Nanobody recognition of the tyrosine recombinase XerC

The target is XerC from Bacteroides clarus, a member of the tyrosine recombinase family, whose enzymes cut and rejoin DNA.

Target sequence: MQTNLKLLFYLKRTEVKQDGTCPLMGRITIGKTVAQFSAKLTVPLFLWDARAGKLSGKSKQAVEINQALDRINVSIHSHYLQIMGLKGRITATEVKNAFQGIASAQETLVNYFARHNEEFGKRVGINREASTAEQYNISLNHLIRFIGKKYKVSDIPFSKLDLSFIESFDFYLRVELQRMPQTILGIVRHVRKMIKLAIGEGIITCDPFEGYTPVMERKVYVCVQSIIREISNIKSYVIYLKIN

The site is a helical surface and an adjoining loop, where hydrophobic side chains lie among polar and charged ones.

Starting nanobody: EVQLLESGGGEVQPGGSLRLSCAASGFLFIIYAMSWYRQAPGKQREWVSTITVLDITNYAESVKGRFTISRDNAKNTLYLQMSSLRAEDTAVYYCAKAQRPLVQGPLEESEFKYWGQGTLVTVKP

This is the structural model for those sequences.
């Protein structure tokens, strides 16, 4: 029955520095689960009040560090409430991972996308909204097929996403399915929407597809025609010089 | 609300063919494994075939080689193509939807919580 959150700060006394400072650790307890993390703060031993879980005194250092501890506490509680609201059940490790910006190993792309599409579909009231819901489902179907073909599974964790993933997905759509670039752009945009939403929910902290640049073949005949025109101009110029 | 509507049943001579359809609505069809079950008069319901989200198909030994399960994710429709029908294939055929999304591997009947009303297939001498 106990699911409440407890956060304790404590000194990592095994790593006391020569100047009398010590790294500060945090411990998250939720029911029977426990997770520890570095607060990424080094504090003077003589100012640490273990009973209060903060620095004593009113020095600038003590105030600043105690304010940093308050910010960590607020962040931990915010992630706890967010995850509890989504899942109804939570572990200390999940809160720690969300706080540190580490994607949950249990959150997966297809399942997340499917939940999004189901919620979007419940809000469809007019035909125009229905076509948008259909496009998200088409994109999800392509993603499921790609993951099954490349990875032999039905889903992939957010933590396994990287630039190679989205580049391979682009290749699949472009080469294996022979889709037009505008279609590929739309499908990839839906996948990127899931990433943006996941970042906003704290499931991941960084865009794993950073550096991906989709090719816009809608402008291909401008680029291809420009290349063809330049090649033709070079050949015409060479022919002209050879004649005279 | 989950809805599964079977159609395509009817009377057929031995050796004949039928194609059953199951129109699905009220859920995201593409993320669920789907199955066909059948129940002959006076018998317990028996598994016929399952298709996963990755189109991996499995068949009961009694129908293997004669029945083909397929799905059309664009139309949210499950199919069962039946050929070389026999008198023992006479039954009410049910479409069933898996309870959990994205499940893989062998699926027990307990996984299928949502069922259609069924369509009758009768193979007459």
């Amino acid at each position: 029955m106990q699911t409440n959150l407890k956060l304790l700060f404590y000194l990592k006394r095994t790593e006391v520095k020569q100047d009398g400072t010590c790294p500060l650790m945090g411990r998250i307890t939720i029911g029977k689960t426990v997770a520890q993390f570095s607060a990424k703060l080094t504090v003077p031993l003589f100012l640490w009040d273990a009973r209060a879980g903060k620095l004593s005194g009113k020095s600038k250092q003590a105030v600043e560090i105690n304010q940093a501890l308050d910010r960590i506490n607020v962040s931990i509680h915010s992630h706890y409430l967010q995850i509890m609201g989504l899942k109804g059940r939570i572990t200390a490790t999940e809160v720690k991972n969300a706080f540190q910006g580490i994607a949950s190993a249990q959150e997966t792309l297809v399942n997340y996308f499917a939940r999004h599409n189901e919620e979007f579909g419940k809000r469809v009231g007019i035909n125009r909204e229905a076509s948008t819901a259909e496009q998200y489902n088409i994109s999800l179907n392509h993603l499921i097929r790609f993951i099954g073909k490349k990875y032999k599974v039905s889903d992939i964790p957010f933590s396994k996403l990287d630039l190679s993933f989205i580049e391979s997905f682009d290749f699949y759509l472009r080469v294996e399915l022979q889709r037009m670039p505008q279609t590929i752009l739309g499908i990839v945009r839906h996948v990127r929407k899931m990433i943006k939403l996941a970042i906003g929910e704290g499931i991941i902290t960084c865009d794993p597809f950073e550096g991906y640049t989709p090719v816009m073949e809608r402008k291909v005949y401008v680029c291809v025609q420009s290349i063809i025109r330049e090649i033709s101009n070079i050949k015409s110029y060479v022919i002209y010089l050879k004649i005279n | 609300e989950v809805q599964l509507l079977e159609s395509g049943g009817g009377e057929v001579q031995p050796g004949g063919s039928l194609r059953l359809s199951c129109a699905a609505s009220g859920f995201l069809f593409i993320i669920y494994a789907m199955s066909w079950y059948r129940q002959a008069p006076g018998k317990q319901r028996e598994w016929v075939s399952t298709i996963t989200v990755l189109d991996i198909t499995n068949y009961a030994e009694s129908v293997k080689g004669r029945f083909t399960i397929s799905r059309d994710n664009a139309k949210n429709t499950l199919y069962l193509q039946m050929s070389s029908l026999r008198a023992e294939d006479t039954a009410v055929y049910y479409c069933a939807k898996a309870q959990r999304p994205l499940v893989q591997g062998p699926l027990e009947e307990s996984e299928f919580k949502y069922w259609g009303q069924g369509t009758l297939v009768t193979v007459k001498p």

On the target, the helical portion includes residues from Val110 to Glu118 and from Asn137 to Gly148, and the loop contributes Lys152 to Asp155. Numbering is sequential along each chain, not by an antibody scheme, and residues not marked as the target's belong to the nanobody. All structures and effects are computed: each verdict rests on a predicted interface, not an experiment. Each variant is compared with the template, the best design so far.

1. Leu28 to Trp in CDR1 is combined with Leu54 to Thr in CDR2. Leu28 lies against target Ala114, Glu118 and Asn137, and Leu54 against target Gly148. The pair is predicted to destabilize the complex and is set aside. No reliable binding geometry emerges. The indole may be too bulky or the threonine too small and polar, but their effects cannot be separated.

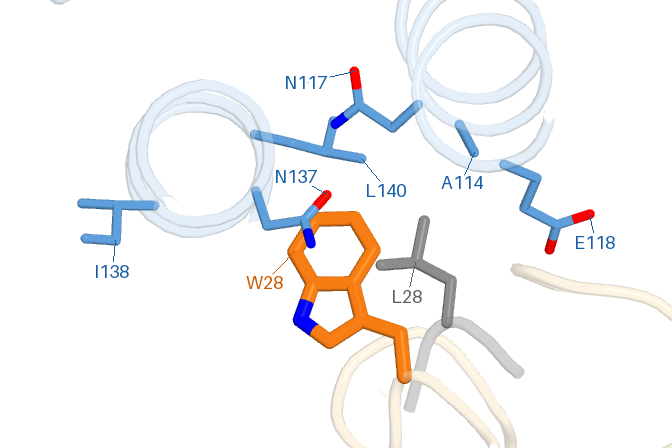
Leu28 to Trp, with the old side chain gray, the new one orange and target residues, including Ala114, Glu118 and Asn137, blue. These views use one predicted model apiece and draw its polar contacts as dashes; only those that persist from model to model count as bonds in the text.

2. Asp55 to Gln changes a CDR2 residue that forms a salt bridge with target Arg145. Predicted affinity falls, and the template stands. The variant cannot be placed with confidence; the likely cost is the negative charge that complements the arginine.

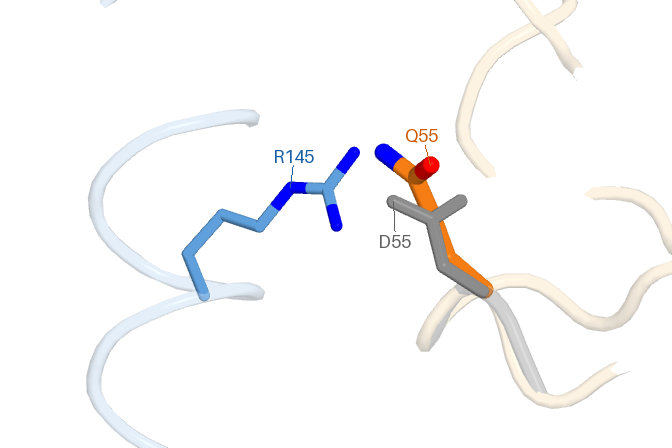
Asp55 to Gln beside target Arg145, with the variant laid onto the template's pose.

3. Ile30 to Phe alters a CDR1 residue resting on target Leu140, Asn141 and Ile144. The result is a predicted gain, and this variant becomes the template. The ring keeps those contacts and reaches target Asn137, suggesting that it covers the helix face more fully. Nearby, Tyr32 gains a hydrogen bond to target Glu118 and Leu28 meets target Asn117, while Leu28 and Ile31 ease off target Ala114 and framework Asn73 loses its bond to target Asn141.

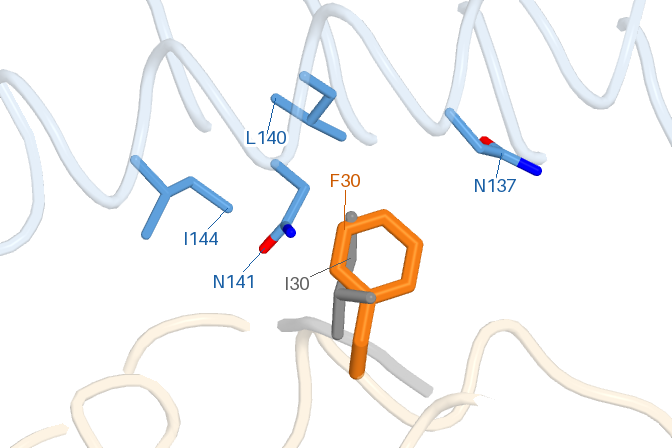
Ile30 to Phe with target Asn137, Leu140, Asn141 and Ile144.

4. Ile31 to Val in CDR1 accompanies Gln104 to Asp in CDR3. Ile31 only grazes the surface around target Ala114, whereas Gln104 hydrogen-bonds to target Ser154. Together the substitutions are predicted to stabilize the complex, and both are carried forward. In a shifted pose, Val31 settles on target Ala114 and Val53 on target Ile144. Asp104 touches target Val153 and bonds to both the backbone and side chain of target Ser154. The shorter side chains may allow closer seating, though neither can be credited alone.

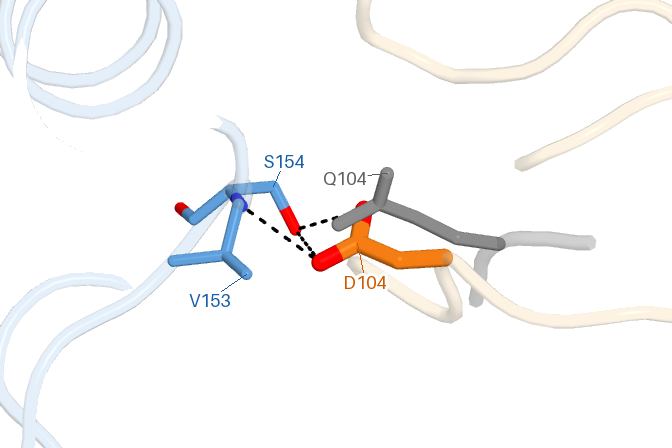
Gln104 to Asp with target Val153 and Ser154.

5. Val53 to Gly concerns a CDR2 residue whose side chain meets target Ile144 and whose backbone bonds to target Arg145. A large predicted loss follows, so valine stays. Glycine scarcely reaches the target, the nanobody shifts, and the Asp55 salt bridge disappears. Valine probably both covers a hydrophobic spot and steadies the loop.

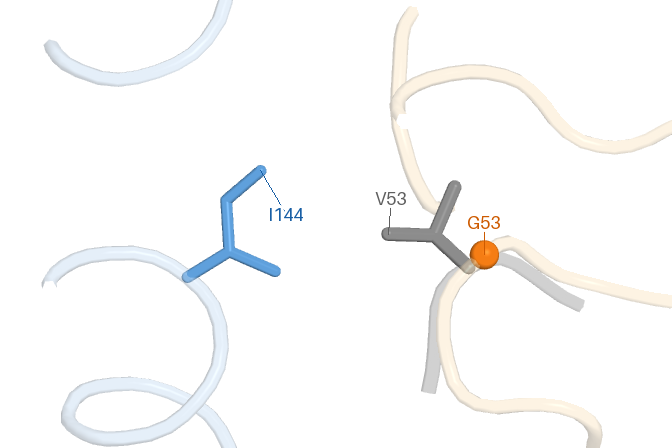
Val53 to Gly with target Ile144.

6. Asp104 to His replaces the carboxylate bonded to target Ser154. This is predicted to be damaging, and the template keeps aspartate. Histidine merely brushes the serine, and the altered pose separates Val53 from target Ile144. A compact hydrogen-bond acceptor appears to fit this target loop better than a ring.

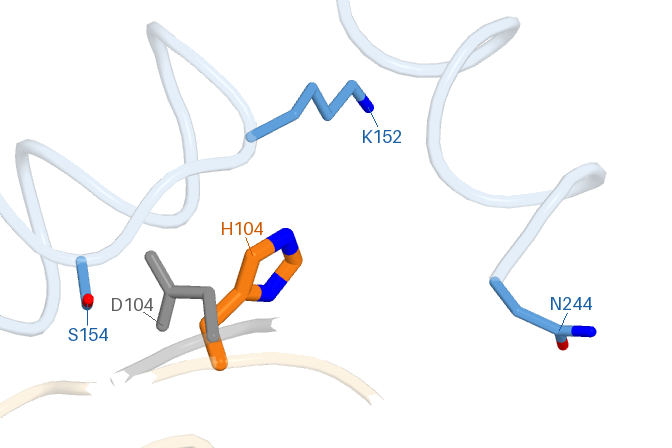
Asp104 to His near target Lys152 and Ser154, with the template laid onto the variant's pose.

7. Leu28 to Phe and Phe30 to Tyr are made together in CDR1. Leu28 contacts target Asn117 and Glu118, while Phe30 covers the patch around target Leu140 and Ile144. Predicted affinity falls sharply, and neither is retained. The model finds no dependable arrangement. Crowding at position 28 and burial of a hydroxyl at position 30 are both plausible causes.

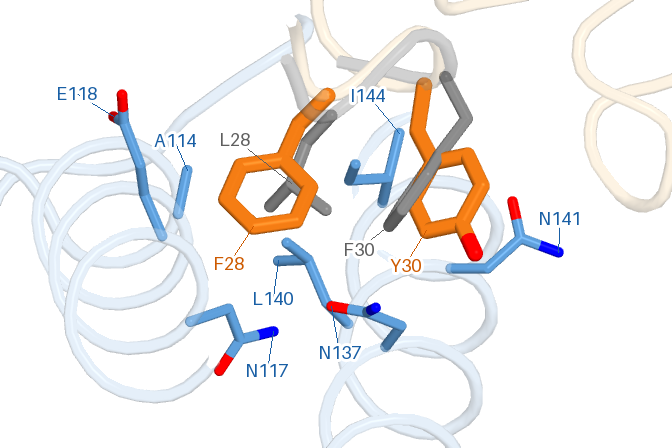
Leu28 to Phe and Phe30 to Tyr with target residues including Asn117, Glu118, Leu140 and Ile144.

8. Phe30 to Val is paired with Tyr32 to Arg, also in CDR1. The phenylalanine spans target Asn137, Leu140, Asn141 and Ile144, and the tyrosine bonds to target Glu118. The combination is predicted to be severely damaging, leaving the template unchanged. As the pose moves, Val30 retains only target Asn141, and Arg32 forms a salt bridge with target Glu118. Lost hydrophobic coverage may contribute, but this variant does not isolate it.

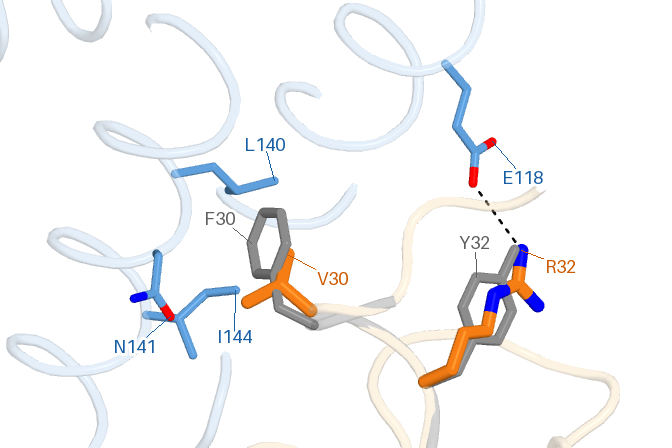
Phe30 to Val and Tyr32 to Arg, superposed beside target Glu118, Leu140, Asn141 and Ile144.

9. Tyr32 to Arg alone replaces the hydrogen-bond partner of target Glu118. It is predicted to destabilize the complex greatly, and tyrosine remains. The salt bridge forms again, but Phe30 loses target Ile144, Leu102 loses target Asn111, and Asp104 loses target Val153. The aromatic ring may support the surrounding fit in a way that a flexible, charged chain cannot.

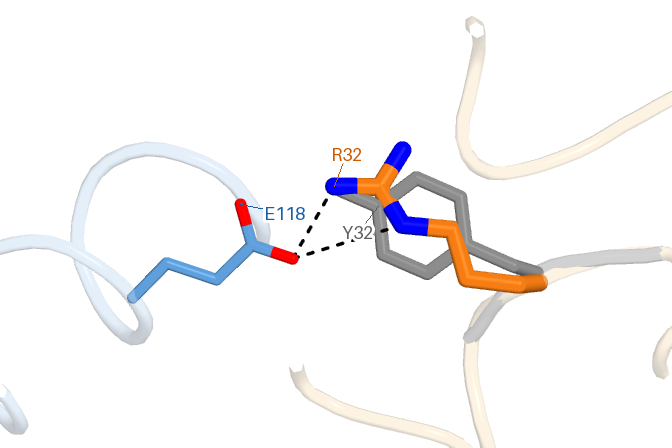
Tyr32 to Arg, superposed beside target Glu118.

10. Leu28 to Lys changes the residue lying against target Asn117 and Glu118. The predicted loss is large, and leucine is kept. Despite the nearby glutamate, no credible pose results. The position seems to call for nonpolar packing, although there are no reliable contacts to confirm this.

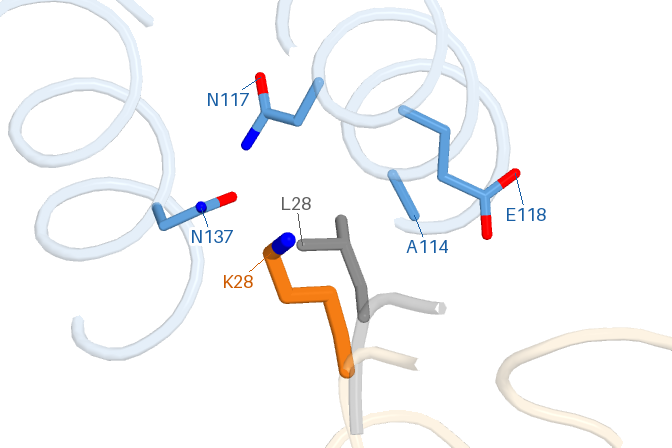
Leu28 to Lys with target Ala114, Asn117, Glu118 and Asn137.

11. Pro101 to Arg alters a CDR3 residue in only glancing contact with target Asn111. Predicted affinity rises markedly, making this the template. Arginine hydrogen-bonds to target Asn111, lies along target Arg115 and forms a salt bridge with target Glu118, while Tyr32 keeps its own bond there. These additions apparently outweigh both the proximity of like charges and the loss of Leu28's contact with target Asn117.

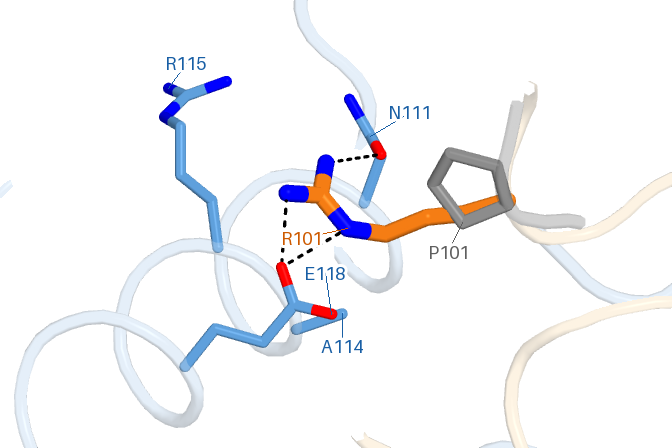
Pro101 to Arg, superposed beside target Asn111, Ala114, Arg115 and Glu118.

12. Leu28 to Phe is combined with Val31 to Ala. Leu28 now rests on target Glu118, and Val31 on target Ala114. The pair is predicted to be strongly destabilizing and is not adopted. With no trustworthy pose, the cause remains open: the ring may crowd its neighbours, or alanine may leave a gap.

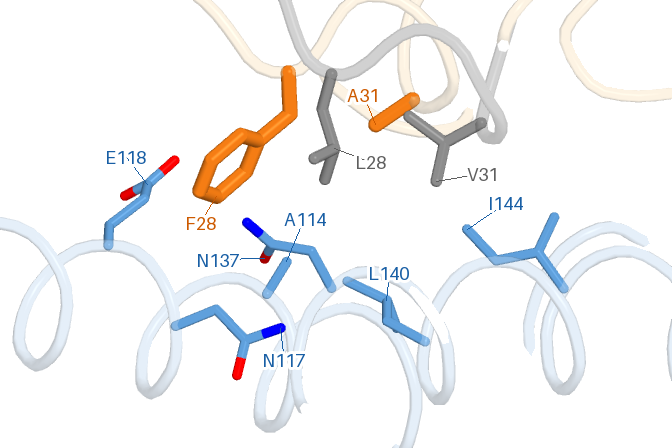
Leu28 to Phe and Val31 to Ala with target residues including Ala114, Asn117 and Glu118.

13. Leu102 to Phe and Phe112 to Tyr both lie in CDR3. Leu102 contacts target Val110, Asn111, Ser154 and Asp155, and its backbone bonds to that serine; Phe112 has no consistent partner on the target. The outcome is a large predicted loss, so the template holds. Phe102 keeps the backbone bond but trades target Asp155 for target Ala114 and Ile144, and other residues pick up contacts outside the site. These contacts do not explain the loss, which could arise from either substitution.

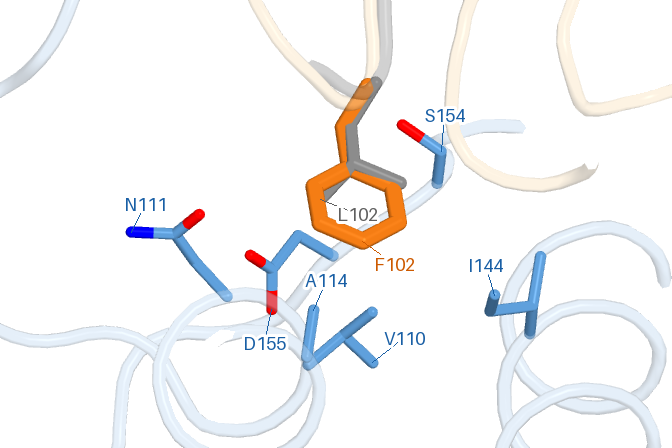
Leu102 to Phe, superposed beside target Val110, Asn111, Ala114, Ile144, Ser154 and Asp155.

14. Asp104 to Phe replaces the residue that touches target Val153 and bonds to target Ser154. Predicted affinity falls steeply, and aspartate is retained. The ring lies instead on target Gly85, and the shifted pose draws Leu54 and Leu102 away from target Ser154. Phenylalanine's side chain cannot replace the hydrogen bonds, which probably help hold the nanobody against this loop.

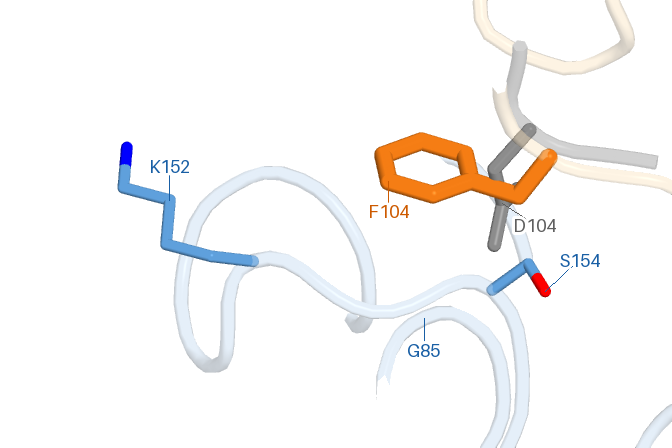
Asp104 to Phe, superposed beside target Gly85, Lys152 and Ser154.

15. Arg101 to His changes the residue that engages target Asn111, Arg115 and Glu118. The substitution is predicted to be damaging, and arginine stays. Histidine hydrogen-bonds to target Asn111 and Glu118 but makes no salt bridge, and Asp104 loses contact with target Val153. Arginine's charge and reach therefore seem to add something beyond hydrogen bonding.

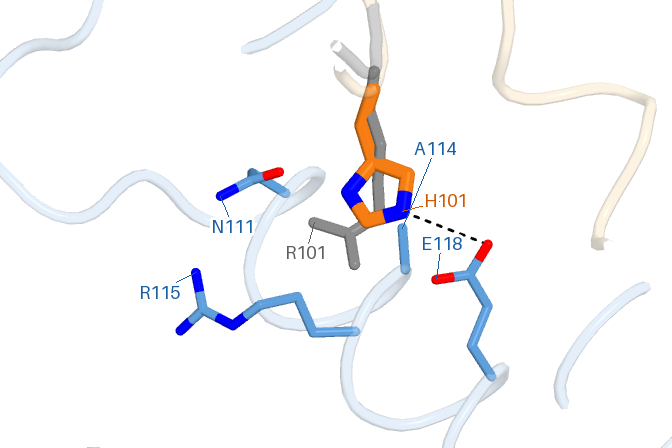
Arg101 to His, superposed beside target Asn111, Ala114, Arg115 and Glu118.

The best design is variant 11, which carries Ile30 to Phe, Ile31 to Val, Pro101 to Arg and Gln104 to Asp. Its interface is confidently modelled, and its predicted gain over the start is large.

Final nanobody: EVQLLESGGGEVQPGGSLRLSCAASGFLFFVYAMSWYRQAPGKQREWVSTITVLDITNYAESVKGRFTISRDNAKNTLYLQMSSLRAEDTAVYYCAKAQRRLVDGPLEESEFKYWGQGTLVTVKP

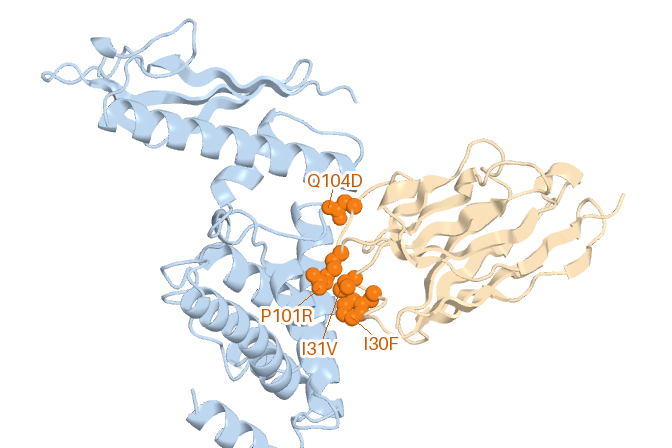
The final complex, with the target pale blue, the nanobody pale orange and side chains that differ from the start as orange spheres.

The predictions favor hydrophobic packing flanked by well-placed polar groups. The target patch around Leu140 and Ile144 suits phenylalanine at nanobody position 30, supported by aliphatic Val53 and Leu54, while Leu28, Val31 and Leu102 extend the packing over the other helical stretch. Target Glu118 is best served by tyrosine at position 32 together with arginine at 101. Target Arg145 favors an acidic residue at 55, and target Ser154 a short carboxylate at 104.

The predictions disfavor glycine at 53, glutamine at 55, lysine at 28, histidine at 101 and rings at 104. Aromatic residues at 28 and 102 also warrant caution, although they appear only in paired substitutions. Finally, a salt bridge to target Glu118 is not sufficient in itself: arginine is predicted to be advantageous at 101, where the original residue makes little contact, and damaging at 32, where it displaces a tyrosine that is already engaged.